Engineer: The target is a DUF2384 domain-containing protein from a Gemmatimonadota bacterium, possibly just one domain of it: MSKLEAHATDRTIMMLDRLRGIFDSDAEISRALGVDPAQLSPWRRGQEPSDPAWDRLVDLFAVVSKLEGFYSPARTRTWLEGINAHLGDRSPLYLIRHGDTGEVISAIHATKAGAYV

The starting binder is a nanobody: QVQLQESGGGLVQAGGSLTLSCAVSGLTDSPDAMGWFRQAPGKEREFVAAIIPLIDATYYTDSVKGRFTISRDNAKNTVFLQMNSLKPEDTAVYYCAASLNLFGRSPAPEELYNYWGQGTQVTVSS

Here is the predicted structure of the unmutated complex.
């Protein structure tokens, strides 16, 4: 019990702290994840996110991590929020919130490989 | 070209332990997931365990929880499966696999894995 909870909390806090390099507040992170802003404080204090919320947190963190060094933090934020023709006129955040992060990851891989002009 | 090579398989008595290793070469970026699958004679290949390298999160099929541990060595692109308290029903060919695009999905479906090793035989005698 305690070992498992400590590992989840450590990973959750680490991800939230790294996301604060992209988003200006926990409220903005909650909006990106599509969760109630009231949820992030309990997460930082050791409450485990629900399974859907955990999945979205991990997915958002993975996307941000794959863009690190390729885009600036500001460009990453704009890219996440912007309507993208390569994603069928949907934003990366929309896809992440709807469980379709695989399309976002594919778009990042294609962008890094120079597939888009 | 990406290559995955398993090692560490063999014959072991029930209750014993083995460590499987998977050496990964040819990848320029970390995969989204590394996994272990197994296939017993006459059965379909099944998910055993996966690790998400970015955050070292681990997943296990129910029959191995508490007995098997997946881990990795960041510096060497190597993934391990520590198998303890082995049972005859763990007898199978074990395959290492890597997925380049797994986020937003369960790590269990084998069709999500892009690269596969050749397999290593694990035999558990009673």
């Amino acid at each position: 019990m305690s070992k498992l909870e400590a590992h989840a909390t450590d990973r959750t806090i680490m991800m939230l702290d790294r996301l604060r390099g992209i988003f200006d507040s926990d409220a903005e992170i909650s909006r990106a994840l599509g969760v109630d802003p009231a949820q992030l404080s309990p997460w930082r204090r050791g409450q485990e996110p629900s399974d859907p919320a955990w999945d979205r947190l991990v997915d958002l963190f993975a996307v941000v991590s794959k863009l690190e060094g390729f885009y600036s933090p500001a460009r990453t934020r704009t890219w996440l929020e912007g309507i993208n023709a390569h994603l069928g006129d949907r934003s990366p955040l929309y896809l992440i919130r709807h469980g379709d992060t695989g399309e976002v990851i594919s778009a990042i891989h294609a962008t890094k490989a120079g597939a888009y002009v | 070209q990406v290559q995955l090579q398993e090692s560490g398989g063999g014959l072991v008595q029930a209750g014993g332990s083995l460590t499987l290793s998977c050496a990964v070469s040819g990848l320029t970026d970390s995969p989204d997931a590394m996994g272990w699958f197994r296939q017993a004679p006459g059965k379909e290949r099944e998910f055993v365990a996966a690790i998400i390298p970015l955050i070292d999160a681990t997943y296990y099929t129910d029959s191995v929880k508490g007995r098997f541990t997946i881990s990795r060595d960041n510096a060497k692109n190597t993934v391990f499966l520590q198998m303890n308290s082995l049972k005859p029903e763990d007898t199978a060919v074990y395959y290492c696999a890597a997925s380049l695009n797994l986020f937003g999905r369960s790590p269990a479906p084998e069709e999500l894995y892009n690269y596969w090793g050749q397999g290593t035989q694990v035999t558990v005698s009673s």

How does it sit?

Analyst: All structures and binding outcomes here are computational estimates, and none has been measured. Numbering runs sequentially along each chain, with no antibody scheme.

The binder sits on a largely helical surface. In CDR1, Asp32 forms a salt bridge with target Lys66. In CDR2, Leu54 and Ile55 cover target Met15, Val58, Phe61 and Ala62. In CDR3, Asn101 and Phe103 both reach target Gly102, Phe103 also rests on target Val58 and Ala62, and the Gly104 backbone hydrogen-bonds to target Asp59.

Engineer: Does N101W in CDR3 hurt or help binding?

Analyst: It is predicted to hurt. Asn101 hydrogen-bonds to target Ser106 and the Gly102 backbone while touching Ile105. The mutant has no reliable pose, but tryptophan is probably too bulky to reproduce those bonds.

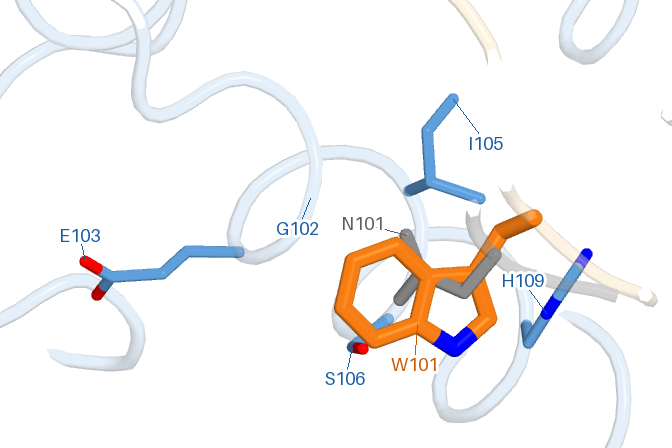
N101W overlaid on the parent pose near target Gly102, Ile105 and Ser106, with the old side chain gray, the new one orange and target residues blue. Dashes in these pictures mark polar contacts in a single prediction; some don't hold up in repeat predictions, and the text doesn't count them.

Engineer: Does S30T+L54E+D56S, across CDR1 and CDR2, bring stronger binding?

Analyst: No, predicted binding weakens, and the placement becomes uncertain. Ser30 has no stable contact and Asp56 only grazes target Arg11. Putting a charge where Leu54 meets target Phe61 and Ala62 is the likeliest cost, though the mutations aren't separated.

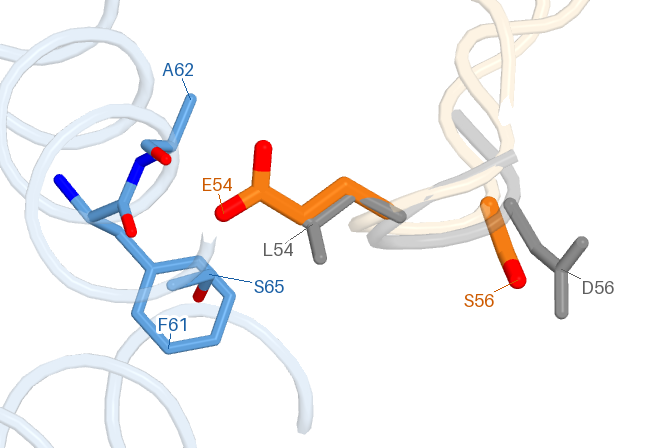
L54E and D56S overlaid on the parent pose, with target Phe61, Ala62 and Ser65.

Engineer: Is binding preserved, improved or reduced following D32W in CDR1?

Analyst: Improved, by prediction. The salt bridge to target Lys66 gives way to a ring lying against Ala62. The binder shifts, bringing its Ile55 to target Trp54 and its Phe103 to target Thr101. Burying nonpolar surface apparently outweighs the charge pair. This becomes the parent sequence, the best so far and the basis for comparison.

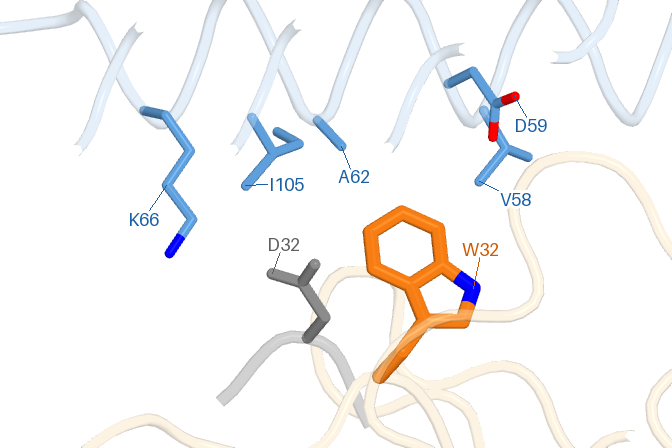
D32W with target Val58, Ala62 and Lys66.

Engineer: Which way does affinity move with F103I in CDR3?

Analyst: Downward, in the model. In the parent, Phe103 lies against target Asp59, Thr101, Gly102 and Ile105. Isoleucine keeps no lasting contact and the pose moves, suggesting that the shorter, branched chain cannot fill in for the ring.

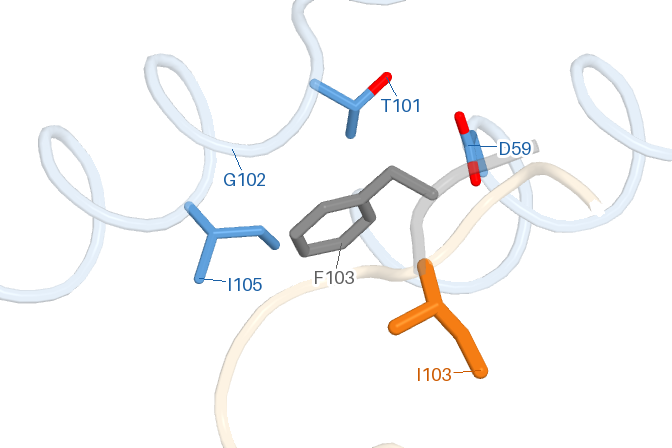
F103I with target Asp59, Thr101, Gly102 and Ile105.

Engineer: Does L54F+F103I+G104K, across CDR2 and CDR3, help or hurt?

Analyst: It is expected to help. Phe54 adds target Val58 to the leucine's contacts. Lys104 lies along target Asp55, Val58 and Asp59, forms a salt bridge with Asp59, and bonds through its backbone to target Trp54. Ile103 again has no stable contact.

The pose shifts: binder Arg105 pairs with target Asp55, Trp32 reaches target Lys66, Leu102 meets target Ala62, and Ile55 leaves target Trp54. Since F103I alone is unfavorable, the gain probably comes from one or both of the others. All three enter the parent sequence.

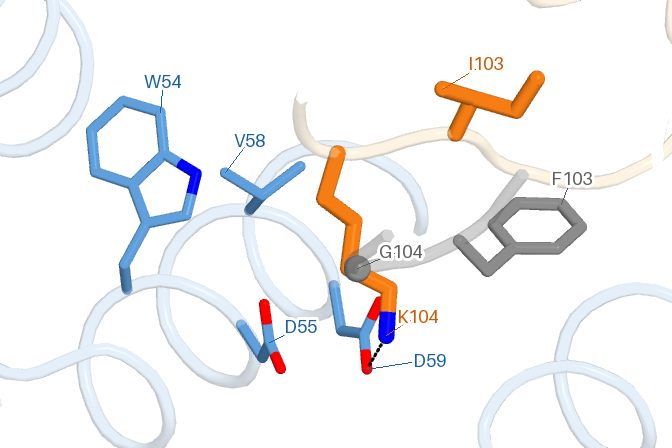
G104K and F103I, with the old binder overlaid on the new pose, near target Trp54, Asp55, Val58 and Asp59.

Engineer: Does K104E in CDR3 strengthen binding?

Analyst: No, predicted binding weakens sharply, with no dependable pose. Glutamate cannot make the lysine's salt bridge and would presumably be repelled by target Asp55 and Asp59.

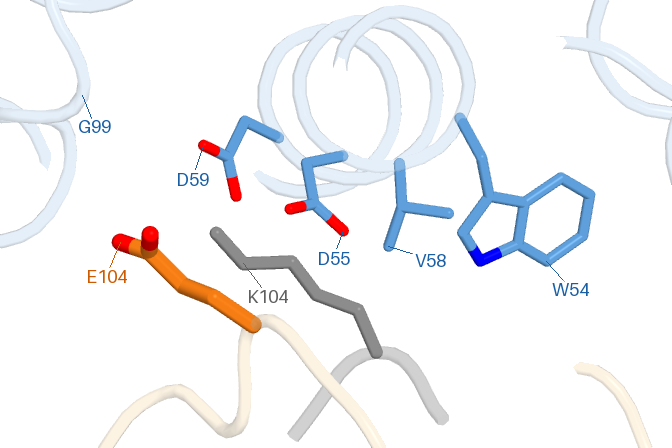
K104E overlaid on the parent pose near target Asp55 and Asp59.

Engineer: How does binding fare after D29E+K104V+R105W, in CDR1 and CDR3?

Analyst: It is greatly reduced in the prediction, and no convincing pose emerges. Asp29 only brushes target His109, so removing both positive partners of target Asp55 and Asp59 seems the more likely cause.

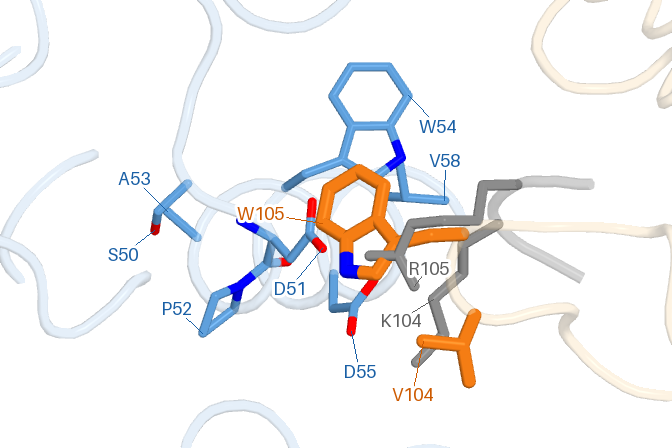
K104V and R105W overlaid on the parent pose near target Asp51, Trp54 and Asp55.

Engineer: Where does affinity go with W32D+F54L+R105G, a mutation in each CDR?

Analyst: Far downward, as computed. Asp32 recovers its salt bridge to target Lys66 but gives up the tryptophan's packing on Ala62, Lys66 and Ile105. Leu54 loses target Val58, and Gly105 cannot pair with target Asp55. The restored bridge apparently doesn't cover these losses.

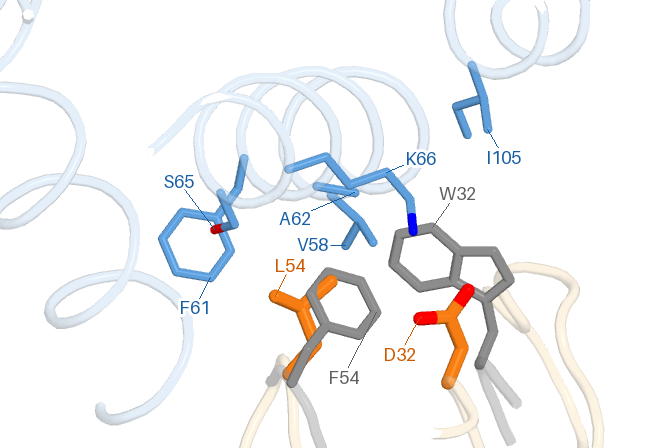
F54L and W32D with target Val58, Phe61, Ala62 and Lys66.

Engineer: Does W32D+F54I+R105G hurt or help?

Analyst: It is predicted to hurt badly. Asp32 again pairs with target Lys66, while Ile54 trades target Val58 for Ser65. The binder shifts, its Ile55 leaving target Phe61 and its Tyr59 meeting target Met1. Gly105 merely skims target Lys3. W32D and R105G, shared with the previous mutant, are plausible culprits, but neither is isolated here.

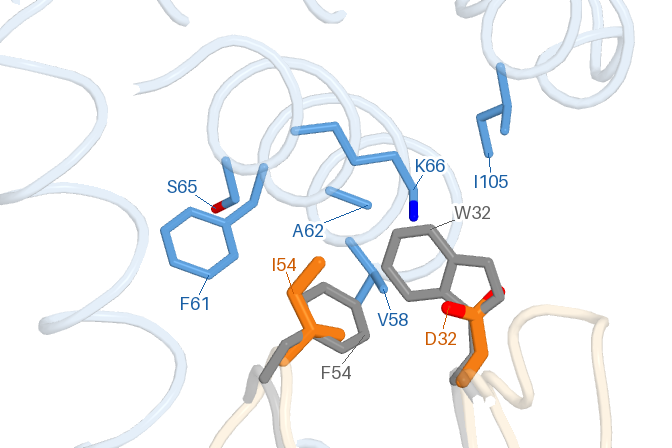
F54I and W32D with target Phe61, Ala62, Ser65 and Lys66.

Engineer: Does F54W in CDR2 give tighter binding?

Analyst: No, modelled binding weakens. Phenylalanine sits against target Val58, Phe61 and Ala62, whereas tryptophan only grazes Phe61 and Ser65. Binder Ile55 gains target Arg11, but Lys104 loses its packing on target Asp59. The larger ring seems to fit poorly.

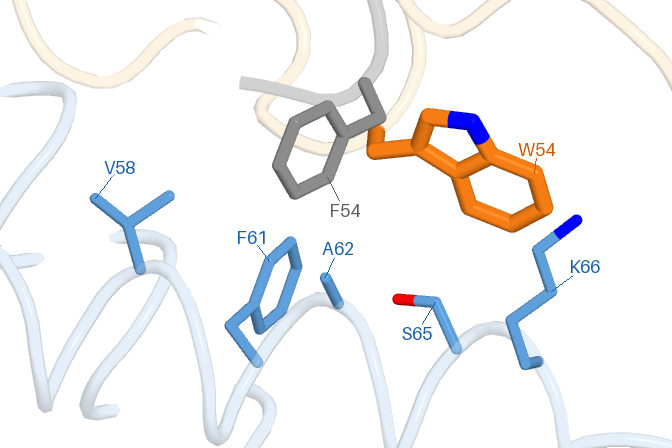
F54W with target Val58, Phe61, Ala62 and Ser65.

Engineer: Is binding maintained, improved or reduced with I55T in CDR2?

Analyst: Heavily reduced, the prediction says, with no settled pose. Ile55 rests on target Phe61. Threonine is also branched, but smaller and polar, so this spot probably needs hydrophobic contact.

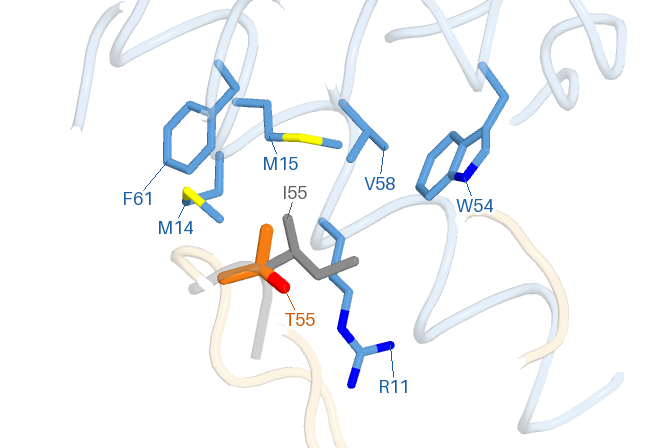
I55T near target Met15, Val58 and Phe61.

Engineer: Which direction does K104N in CDR3 take affinity?

Analyst: Steeply downward in the model, again without a trustworthy pose. Asparagine lacks the charge to pair with target Asp59 and the length to lie along Asp55 and Val58. With K104E, this suggests that avoiding repulsion isn't enough.

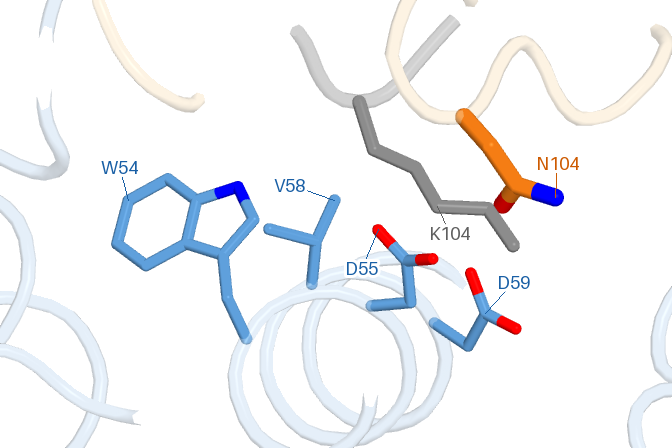
K104N near target Trp54, Asp55, Val58 and Asp59.

Engineer: Does F54T+A57L+Y59H, all in CDR2, help or hurt?

Analyst: It is predicted to help. Thr54 keeps only target Phe61, Leu57 touches target Arg11 as alanine does, and position 59 has no stable contact either way. Binder Trp32 exchanges target Lys66 for Val58, and Lys104 packs less on target Asp59 while keeping the salt bridge. Leucine may cover Arg11 better, but the contacts don't clearly explain the gain. All three join the parent sequence.

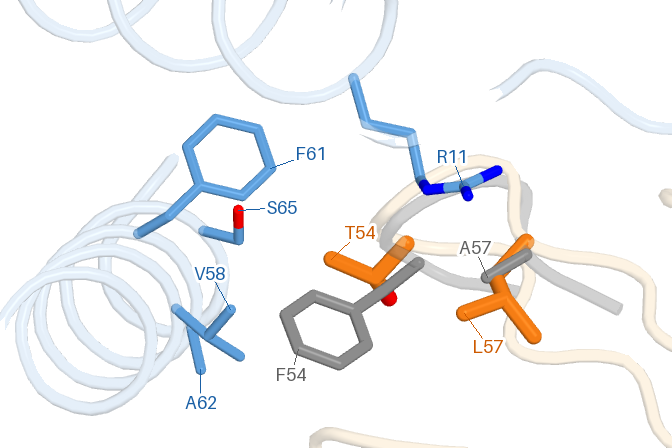
F54T and A57L with target Arg11, Val58, Phe61 and Ala62.

Engineer: Does T54R in CDR2 make binding stronger?

Analyst: No, it is expected to weaken. Arginine lies against target Ser65 instead of Phe61, and binder Asp29 loses a hydrogen bond to target His109. As with tryptophan, a large side chain seems to stray from Phe61.

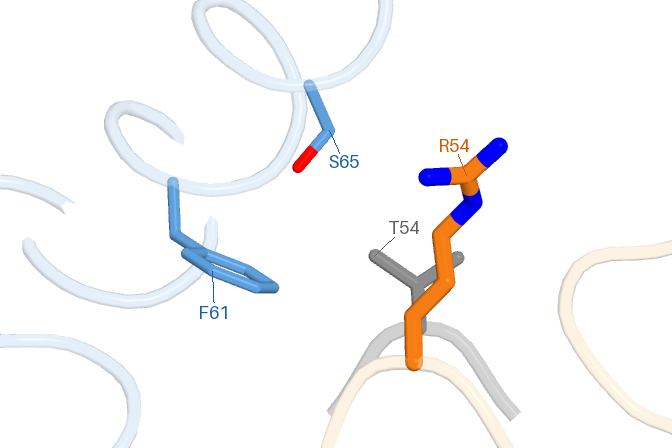
T54R with target Phe61 and Ser65.

Engineer: What becomes of binding with D56N+T58S+R105E, in CDR2 and CDR3?

Analyst: Predicted binding is much reduced. Asn56 keeps the backbone bond to target Arg11, Ser58 loses a faint touch on target Glu5, and Asp29 lets go of target His109. Glu105 forfeits the salt bridge to target Asp55, and that charge reversal is probably the main cost.

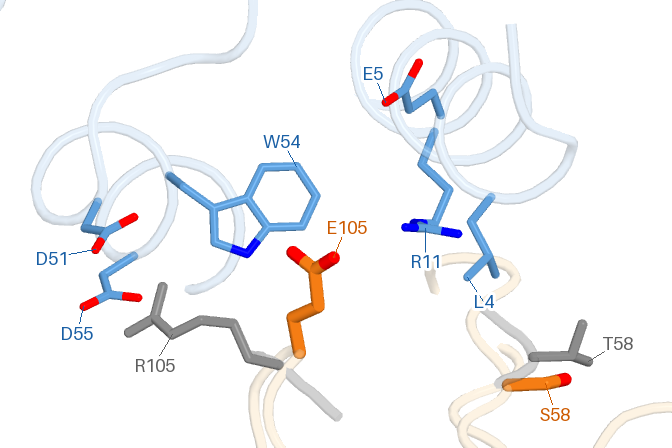
R105E and T58S with target Glu5, Arg11 and Asp55.

Engineer: Which way does affinity go with W32T+L102K+R105H, in CDR1 and CDR3?

Analyst: Far downward, by prediction, with no reliable placement. The mutations remove Trp32 from target Val58 and Ala62, put a charge where Leu102 meets target Asp59 and Ala62, and replace the arginine paired with target Asp55 by a mostly neutral histidine. Any of these could contribute.

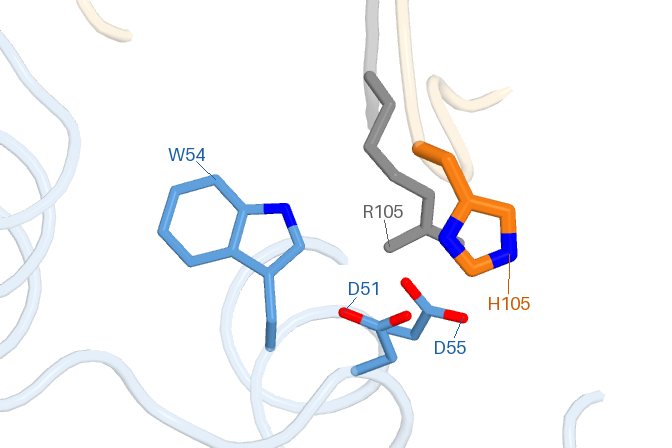
R105H overlaid on the parent pose near target Asp51, Trp54 and Asp55.

Engineer: Which design is best overall?

Analyst: The one carrying D32W+L54T+A57L+Y59H+F103I+G104K: QVQLQESGGGLVQAGGSLTLSCAVSGLTDSPWAMGWFRQAPGKEREFVAAIIPTIDLTHYTDSVKGRFTISRDNAKNTVFLQMNSLKPEDTAVYYCAASLNLIKRSPAPEELYNYWGQGTQVTVSS

It is predicted to bind far better than the start, with moderate confidence in the interface.

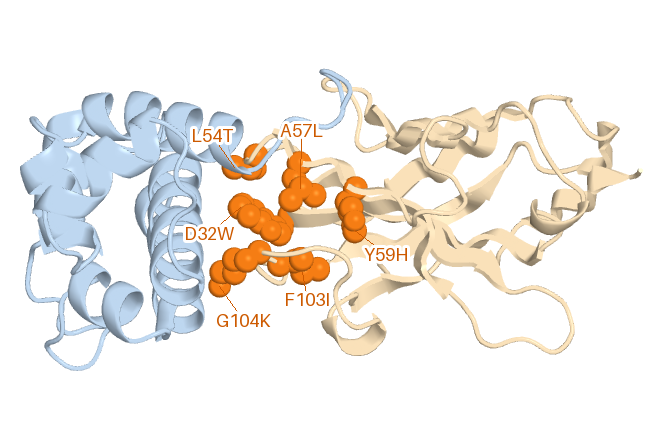
The final complex, with the target pale blue, the binder pale orange and side chains that differ from the start as orange spheres.

Engineer: So what does this target want from a binder?

Analyst: The predictions favor positive charge facing target Asp55 and Asp59, beside nonpolar cover for target Val58, Phe61 and Ala62. Binder Lys104 has the clearest support for the charge. Arg105 looks important too, though it only ever changes alongside other residues. Trp32, Ile55 and Leu102 provide the cover, and position 54 suits a side chain that stays against Phe61, such as threonine or phenylalanine. At the edges, binder Asp56 and Leu57 meet target Arg11, and Asp29 reaches target Lys66 and His109.

The predictions argue against glutamate or asparagine at binder position 104, losing the arginine at 105, threonine at 55, and tryptophan or arginine at 54. In the earlier poses, they also disfavor tryptophan at 101 and replacing Phe103 with isoleucine on its own.